Student: The target is an HPt domain-containing protein from Myroides.

Target sequence: MALHYDLGPILQTYNDDQALVNAGLIVFVEESKDLVKKIKIGINEKNYDDVAESMNILMPSLEFLGMEQAIEEASLIEEWAKEKGKTKAVKETFKIFKERVKRARKEIQKDFSL

Starting nanobody: QVQLVESGGGLVQAGGSLRLSCAASGFTYSVMFMGWYRQAPGKQRELVAAISVLRKPNYADFVKGRFTISRGNAKNTVYLQMNSLSVEDTAVYYCATLGRSEDEPKIYPYWGQGTQVTVSS

Predicted structure:
């Protein structure tokens, strides 16, 4: 059982969908680091639109990977951006989120040899 | 309601070109990627090209620079420009994605119905 992701729900979809699962894993592994970096920069610069845009792109990967805690953290960061919050209010949530995404990426890279 | 609508297939002579289009609708977020897969008679469905929201393309080895995948900015639309076609490229081409619809709370795979590409010698 993986610690930081859960593909159980998506893998219950059968037939040729396995080919799409691998493509989704590659997208997450190759792009999540850059998206998290854009979110960090957006938080630090209070560029709320960049945070929202980057999270809109990343959120489907979090859902695909069954990362429920990361989805909750991402939703808090999206709400912070919508309300144009202070950077201090979101820094701790972002640190936890960044580490969770990093651990999922590394676990997937190991489990699927990516 | 999720829809993936392919177009642009047809009959073409070897050495010719075709441009496939796929329009996706009914998703609640950006989709994770859009891709083209193909299936020739008696063969398994195989990746041709995929492109992420960040516009990073991925191609199967057999493409060898002949095809180009791209995304449109105004829609969830993906294109596959196919040049230097050969008889071995004859197949049904499917658009596919991973996304979430309004009626489904989780990311699921979606496939179009396919468009036939036939390359004559």
């Amino acid at each position: 059982m993986a610690l930081h992701y859960d593909l159980g729900p998506i893998l219950q979809t059968y037939n040729d969908d396995q080919a799409l699962v691998n493509a989704g894993l590659i997208v997450f592994v190759e792009e999540s680091k850059d998206l998290v970096k854009k979110i960090k920069i957006g938080i630090n610069e209070k560029n709320y639109d960049d945070v929202a845009e980057s999270m809109n792109i990343l959120m489907p990967s979090l859902e695909f990977l069954g990362m429920e805690q990361a989805i909750e953290e991402a939703s808090l960061i999206e709400e912070w951006a919508k309300e144009k919050g202070k950077t201090k209010a979101v820094k701790e949530t972002f640190k936890i989120f960044k580490e969770r995404v990093k651990r999922a990426r590394k676990e997937i890279q190991k489990d699927f040899s990516l | 309601q999720v829809q993936l609508v392919e177009s642009g297939g047809g009959l073409v002579q070897a050495g010719g070109s075709l441009r496939l289009s796929c329009a996706a609708s009914g998703f609640t977020y950006s989709v994770m990627f859009m891709g083209w897969y193909r299936q020739a008679p008696g063969k398994q469905r195989e990746l041709v090209a995929a492109i992420s929201v960040l516009r990073k393309p991925n191609y199967a080895d057999f493409v060898k620079g002949r095809f180009t995948i791209s995304r449109g900015n105004a829609k969830n639309t993906v294109y596959l420009q196919m040049n230097s076609l050969s008889v071995e490229d004859t197949a049904v081409y499917y658009c596919a994605t991973l996304g979430r619809s309004e009626d489904e709370p989780k990311i699921y795979p979606y496939w179009g119905q396919g468009t036939q590409v036939t390359v004559s010698s």

All structures and effects of sequence changes here are inferred from computed predictions, not measured.

The first trial is S52Y, where binder Ser52 hydrogen-bonds to target Glu31. What happens?

Tutor: Predicted binding is about the same, so the starting design remains the baseline. Tyr52 gives up the bond and rests against target Val27, apparently an even trade.

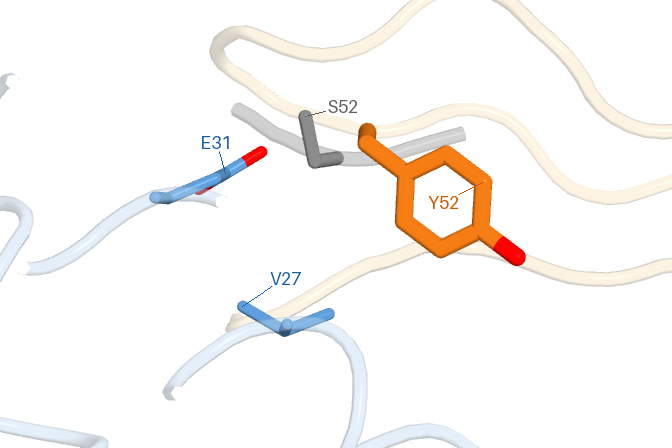
S52Y beside target Val27 and Glu31, with the old side chain gray, the new one orange and target residues blue. These views use one predicted model apiece and draw its polar contacts as dashes; only those that persist from model to model count as bonds in the text.

Student: What about K56Y+T97I? Binder Lys56 grazes target Glu30 and Glu31, and binder Thr97 grazes target Leu20.

Tutor: The calculation disfavors the pair. Tyr56 meets target Glu31, Ile97 has no steady partner, and binder Tyr29 and Ser30 lose contacts. Either change could be responsible.

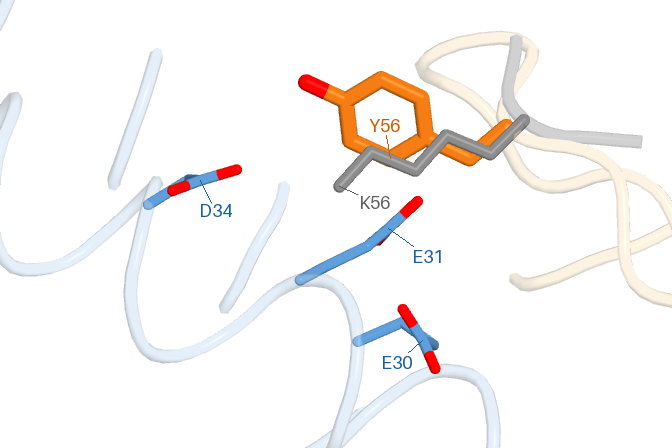
K56Y with target Glu30, Glu31 and Asp34.

Student: And M32Y? In CDR1, Met32 sits against target Gly24, Pro60, Ser61 and Phe64.

Tutor: It is expected to reduce affinity. Tyr32 hydrogen-bonds to the target backbone at Gly24 and Phe28, but binder Ala96 and Leu98 leave target Leu20, and binder Trp111 loses its bond to target Asp17. Fitting the ring in may shift the binder.

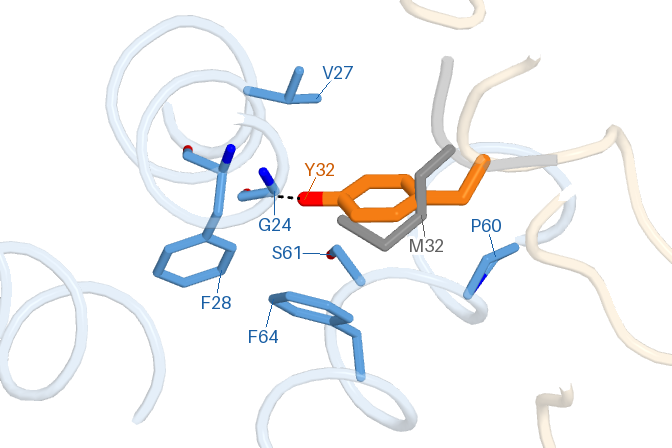
M32Y among target Gly24, Phe28, Pro60 and Phe64.

Student: V53P+L54I alters CDR2, where Val53 touches target Ile57 and Leu54 touches target Glu31 and Leu35. How does it fare?

Tutor: It comes out level in the prediction, and the baseline stays. Both new residues keep the same partners, so similar nonpolar shapes seem tolerated.

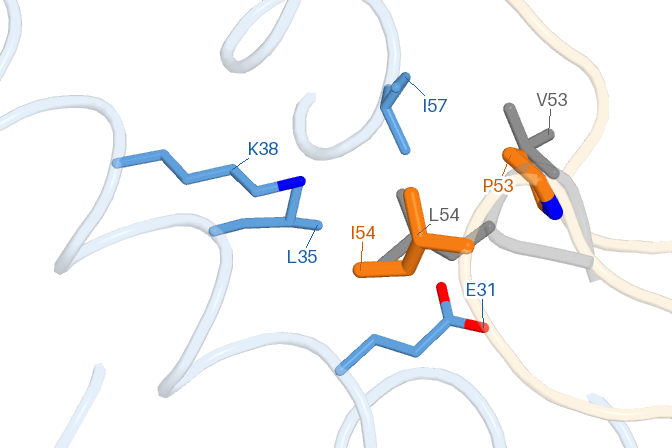
V53P+L54I with target Glu31, Leu35, Lys38 and Ile57.

Student: What of V53P+K106G? Besides Val53 on target Ile57, it replaces CDR3's Lys106, which hardly reaches target Pro9.

Tutor: This is predicted to improve binding greatly, and both changes enter the baseline. Pro53 stays on target Ile57, while the Gly106 backbone hydrogen-bonds to target Glu63. Glycine's flexibility may let the loop approach that helix, though the trial isolates neither change.

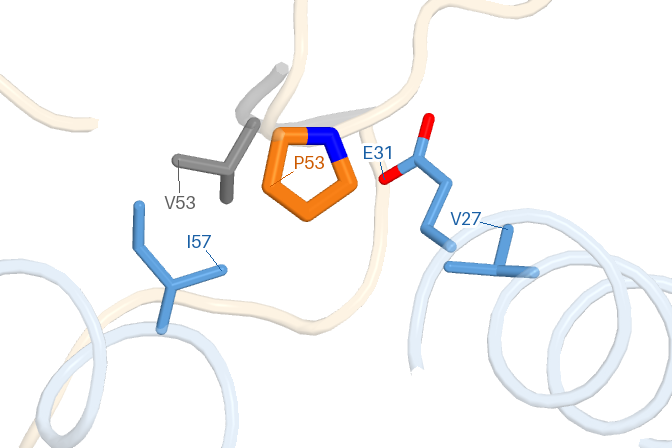
V53P near target Val27, Glu31 and Ile57.

Student: In Y29M+I107L, binder Tyr29 starts on target Asn56, Met59 and Pro60, and binder Ile107 on target Pro60, Glu63 and Phe64. What follows?

Tutor: The pair comes out far behind in the prediction. Met29 retains only target Met59. Leu107 gains a backbone hydrogen bond to target Tyr14 but leaves Glu63. Thinner packing along the helix bearing target Pro60 may be the cost.

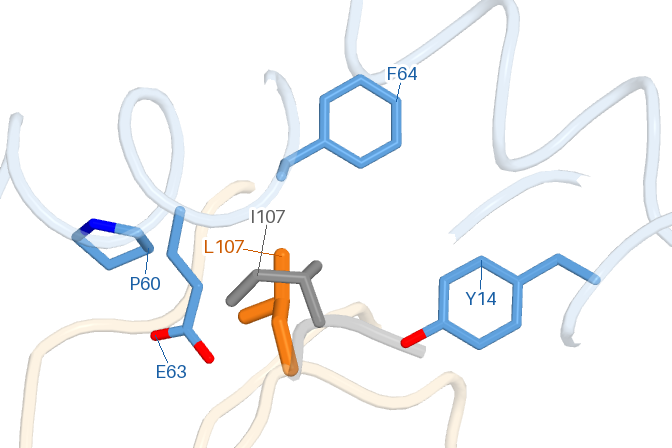
I107L with target Tyr14, Pro60, Glu63 and Phe64.

Student: And F33Y+Y110L? Binder Phe33 covers target Leu20, Ala23, Gly24 and Val27, while binder Tyr110 just brushes that leucine.

Tutor: The calculation strongly disfavors it. Tyr33 keeps those partners and hydrogen-bonds to the target's Leu20 backbone, and Leu110 makes no lasting contact. Binder Tyr29 loses all its packing, which may outweigh the added bond.

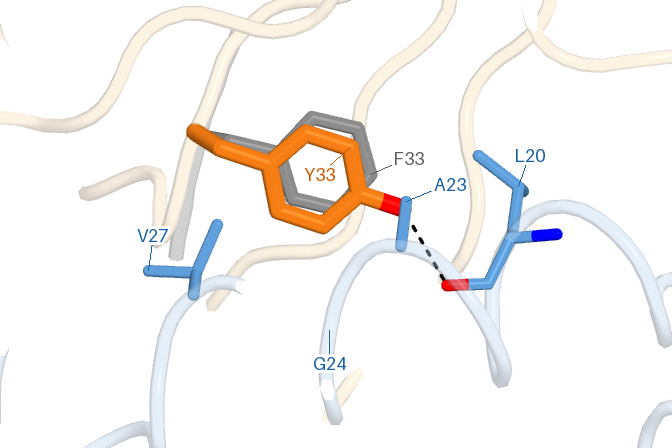
F33Y against target Leu20, Ala23, Gly24 and Val27.

Student: What does P53D do, given that binder Pro53 leans on target Ile57?

Tutor: It is predicted to impair binding. Asp53 touches the same residue, so the contacts don't explain it. Possibly a carboxylate is unwelcome beside a hydrophobic side chain and near target Glu31.

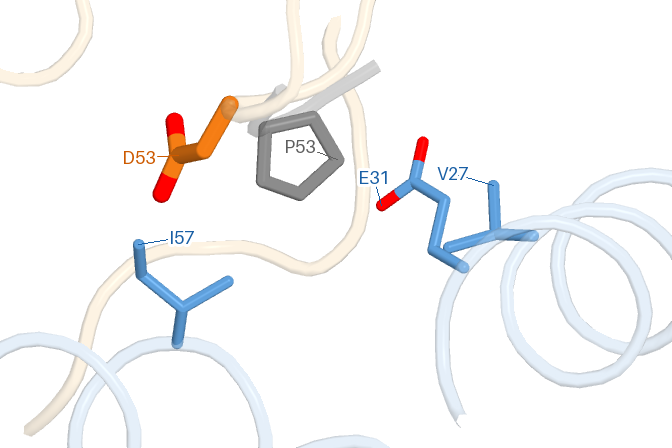
P53D near target Val27, Glu31 and Ile57.

Student: How about S30G+G106H? Binder Ser30 hydrogen-bonds to target Asn56 and touches Ile57, and binder Gly106 has its backbone bond to target Glu63.

Tutor: Expected affinity is sharply reduced. Gly30 only skims target Pro60, and His106 finds no stable partner. Losing hydrogen bonds from two loops at once is a plausible cause.

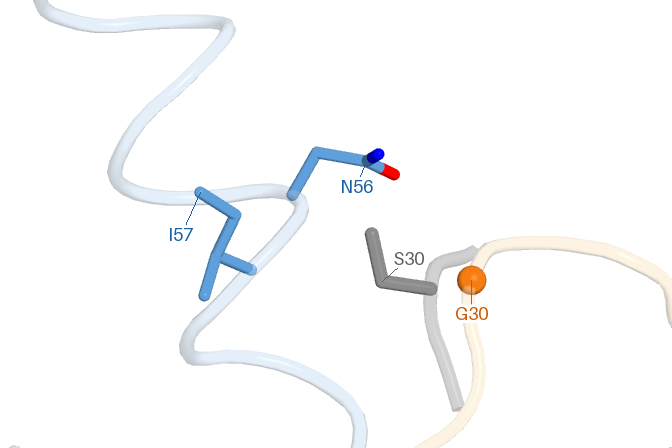
S30G with target Asn56 and Ile57.

Student: Y29V+S52R replaces the tyrosine on target Asn56, Met59 and Pro60, and the serine bonded to target Glu31. Where does it land?

Tutor: Behind the baseline in the prediction. Arg52 forms a salt bridge with target Glu30, but Val29 holds nothing steadily, and binder Ser30 loses its contacts. The bridge apparently cannot make up for a loosened CDR1.

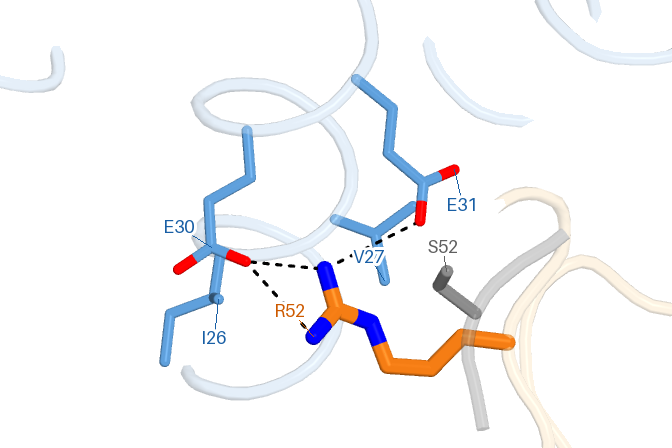
S52R beside target Ile26, Val27, Glu30 and Glu31.

Student: And M32T, at the methionine lying among target Gly24, Pro60, Ser61 and Phe64?

Tutor: That is disfavored by the calculation. Thr32 reaches only target Pro60, and binder Gly106 loses its bond to target Glu63. Threonine is probably too short to span the two helices.

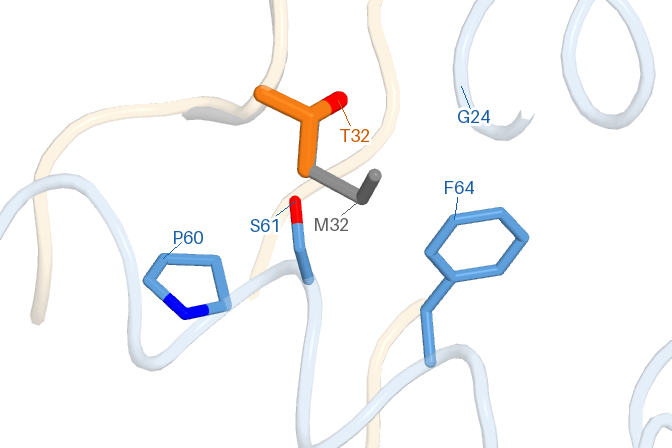
M32T among target Gly24, Pro60, Ser61 and Phe64.

Student: What about S52L+L54P? Binder Ser52 and the Leu54 backbone both hydrogen-bond to target Glu31, and the leucine lies against target Glu31 and Leu35.

Tutor: Together they are predicted to impair binding severely. Leu52 meets target Ile26 and Val27, but both bonds vanish, Pro54 misses target Leu35, and binder Pro53 leaves target Ile57. Proline has no amide hydrogen to donate and may reshape the loop, although either change could contribute.

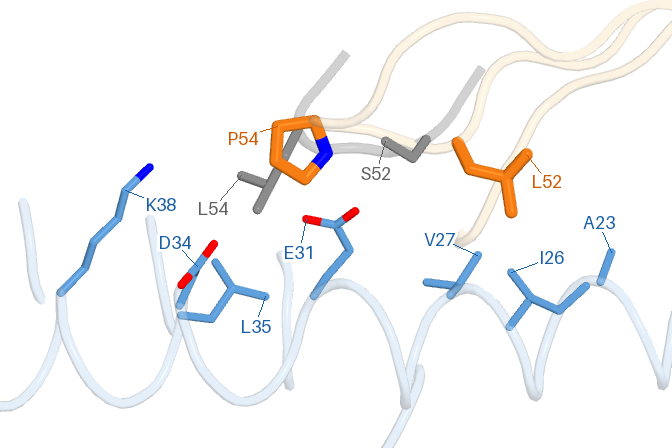
S52L+L54P with target Ile26, Val27, Glu31 and Leu35.

Student: How does Y29P fare, replacing the ring on target Asn56, Met59 and Pro60?

Tutor: It comes out behind in the prediction. Pro29 makes no steady contact, and neighboring Ser30 lets go of target Asn56 and Ile57. This single change suggests that the tyrosine helps hold CDR1 against the helix.

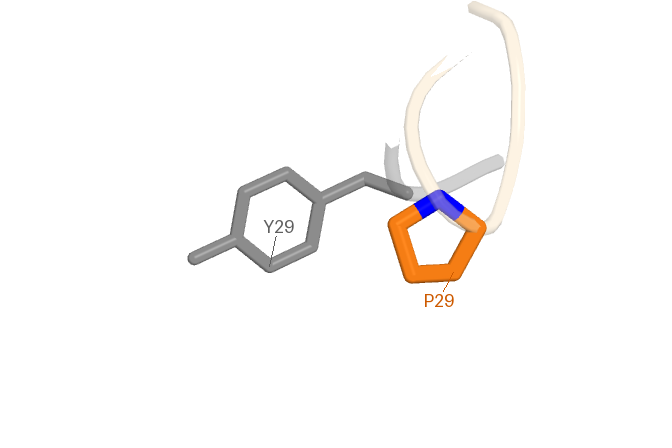
Y29P, with the old binder laid onto the new pose and no target residue near enough to draw.

Student: And M32N, again where methionine contacts target Gly24, Pro60, Ser61 and Phe64?

Tutor: The change is expected to reduce affinity. Asn32 exchanges those partners for target Val27. Taken with tyrosine and threonine, this suggests a site suited to a long, flexible, nonpolar side chain.

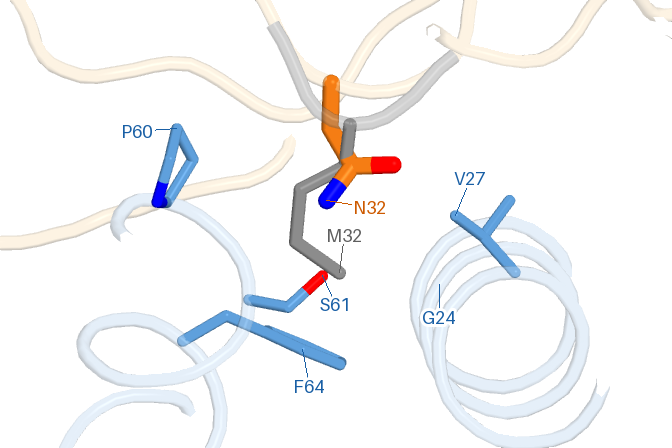
M32N with target Gly24, Val27, Pro60, Ser61 and Phe64.

Student: L54G changes the leucine that touches target Glu31 and Leu35. What is the result?

Tutor: The calculation disfavors it. Gly54 scarcely reaches target Glu31, and its backbone bond is gone. Since isoleucine kept the packing and proline lost part of it, a sizable aliphatic side chain probably helps seat this loop.

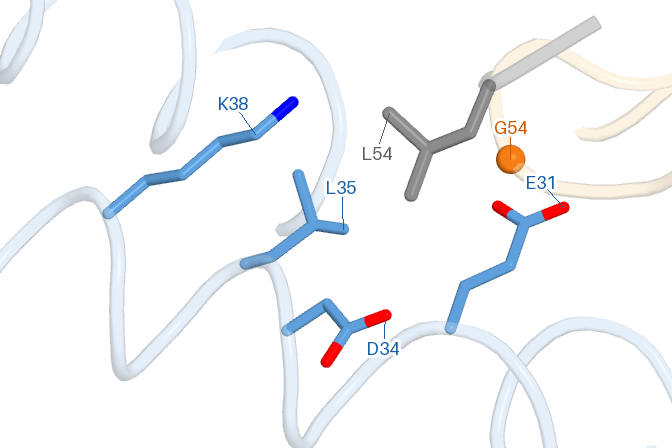
L54G near target Glu31, Asp34, Leu35 and Lys38.

Student: What of Y29I+P105K? Binder Tyr29 rests on target Asn56, Met59 and Pro60, while binder Pro105 brushes target Glu63.

Tutor: This pair is predicted to impair binding. Neither new residue settles on the target, and binder Ser30 again loses its contacts. That resembles valine and proline at position 29, though Lys105 may share the blame.

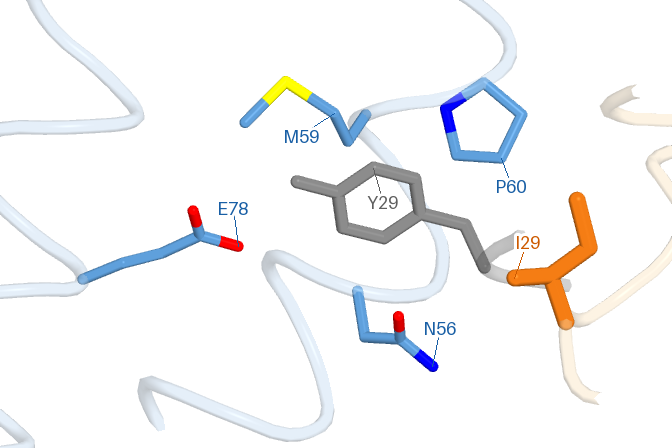
Y29I with target Asn56, Met59, Pro60 and Glu78.

Student: And P53M, at the proline touching target Ile57?

Tutor: Predicted affinity is essentially unchanged, so the baseline keeps proline. Met53 also touches target Ile57. Given the aspartate result, nonpolar character seems to matter more here than the ring.

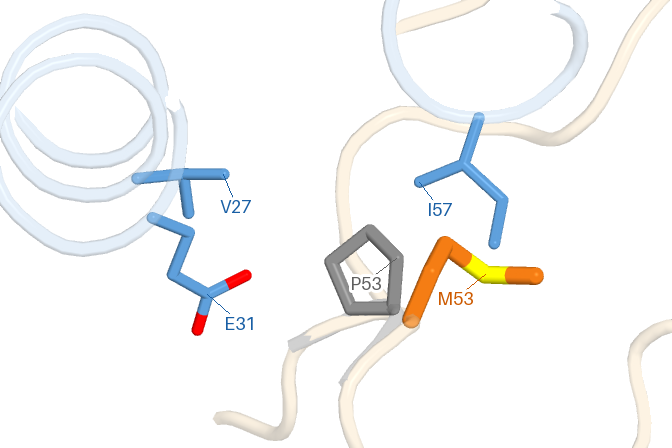
P53M near target Val27, Glu31 and Ile57.

Student: What happens with I107V, where the isoleucine lies on target Pro60, Glu63 and Phe64?

Tutor: It is expected to enhance affinity and joins the baseline. Val107 keeps the same partners, and binder Ser52 gains contact with target Val27. The contacts offer little explanation, but a smaller side chain that is still beta-branched may fit more easily.

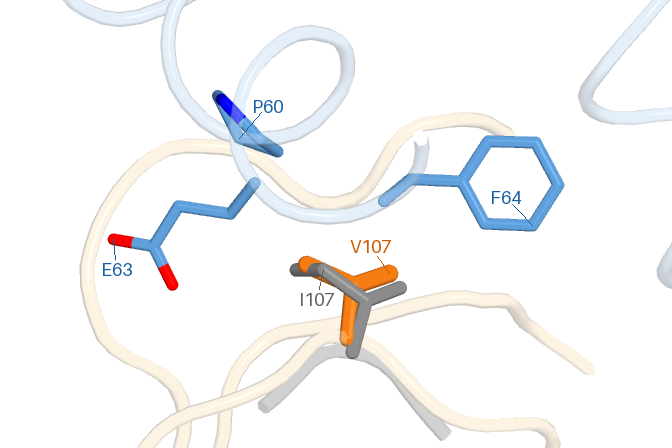
I107V against target Pro60, Glu63 and Phe64.

Student: Which design ranks highest overall?

Tutor: The one carrying V53P+K106G+I107V, which comes out far ahead of the start in the prediction and has a confidently modelled interface.

Its sequence: QVQLVESGGGLVQAGGSLRLSCAASGFTYSVMFMGWYRQAPGKQRELVAAISPLRKPNYADFVKGRFTISRGNAKNTVYLQMNSLSVEDTAVYYCATLGRSEDEPGVYPYWGQGTQVTVSS

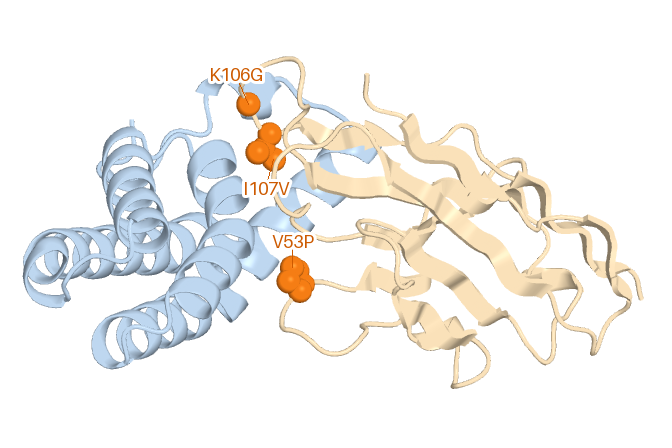
The final complex, with the target pale blue, the binder pale orange and side chains that differ from the start as orange spheres.

Student: So what does this target want from a binder?

Tutor: The predictions favor nonpolar packing across its helices, edged with polar bonds. Around target Pro60 and Phe64, they prefer the binder's aromatic Tyr29, flexible Met32 and compact Val107. Binder Phe33 and Leu98 cover target Leu20. In CDR2, they favor a nonpolar residue at 53 against target Ile57 and a leucine-sized one at 54 against target Leu35.

Binder Ser30, Ser52 and Trp111 hydrogen-bond to target Asn56, Glu31 and Asp17 respectively, though the Ser52 bond appears replaceable. Binder Arg45 and Arg100 form salt bridges with target Asp16 and Glu63. Glycine at 106 is favored alongside Pro53, although its backbone bond is not evident in the final model.

The predictions argue against shortening position 32 or putting tyrosine there, placing aspartate at 53, stripping the side chain from 54, or giving up Tyr29. They generally favor keeping existing packing over trading it for a new hydrogen bond or salt bridge.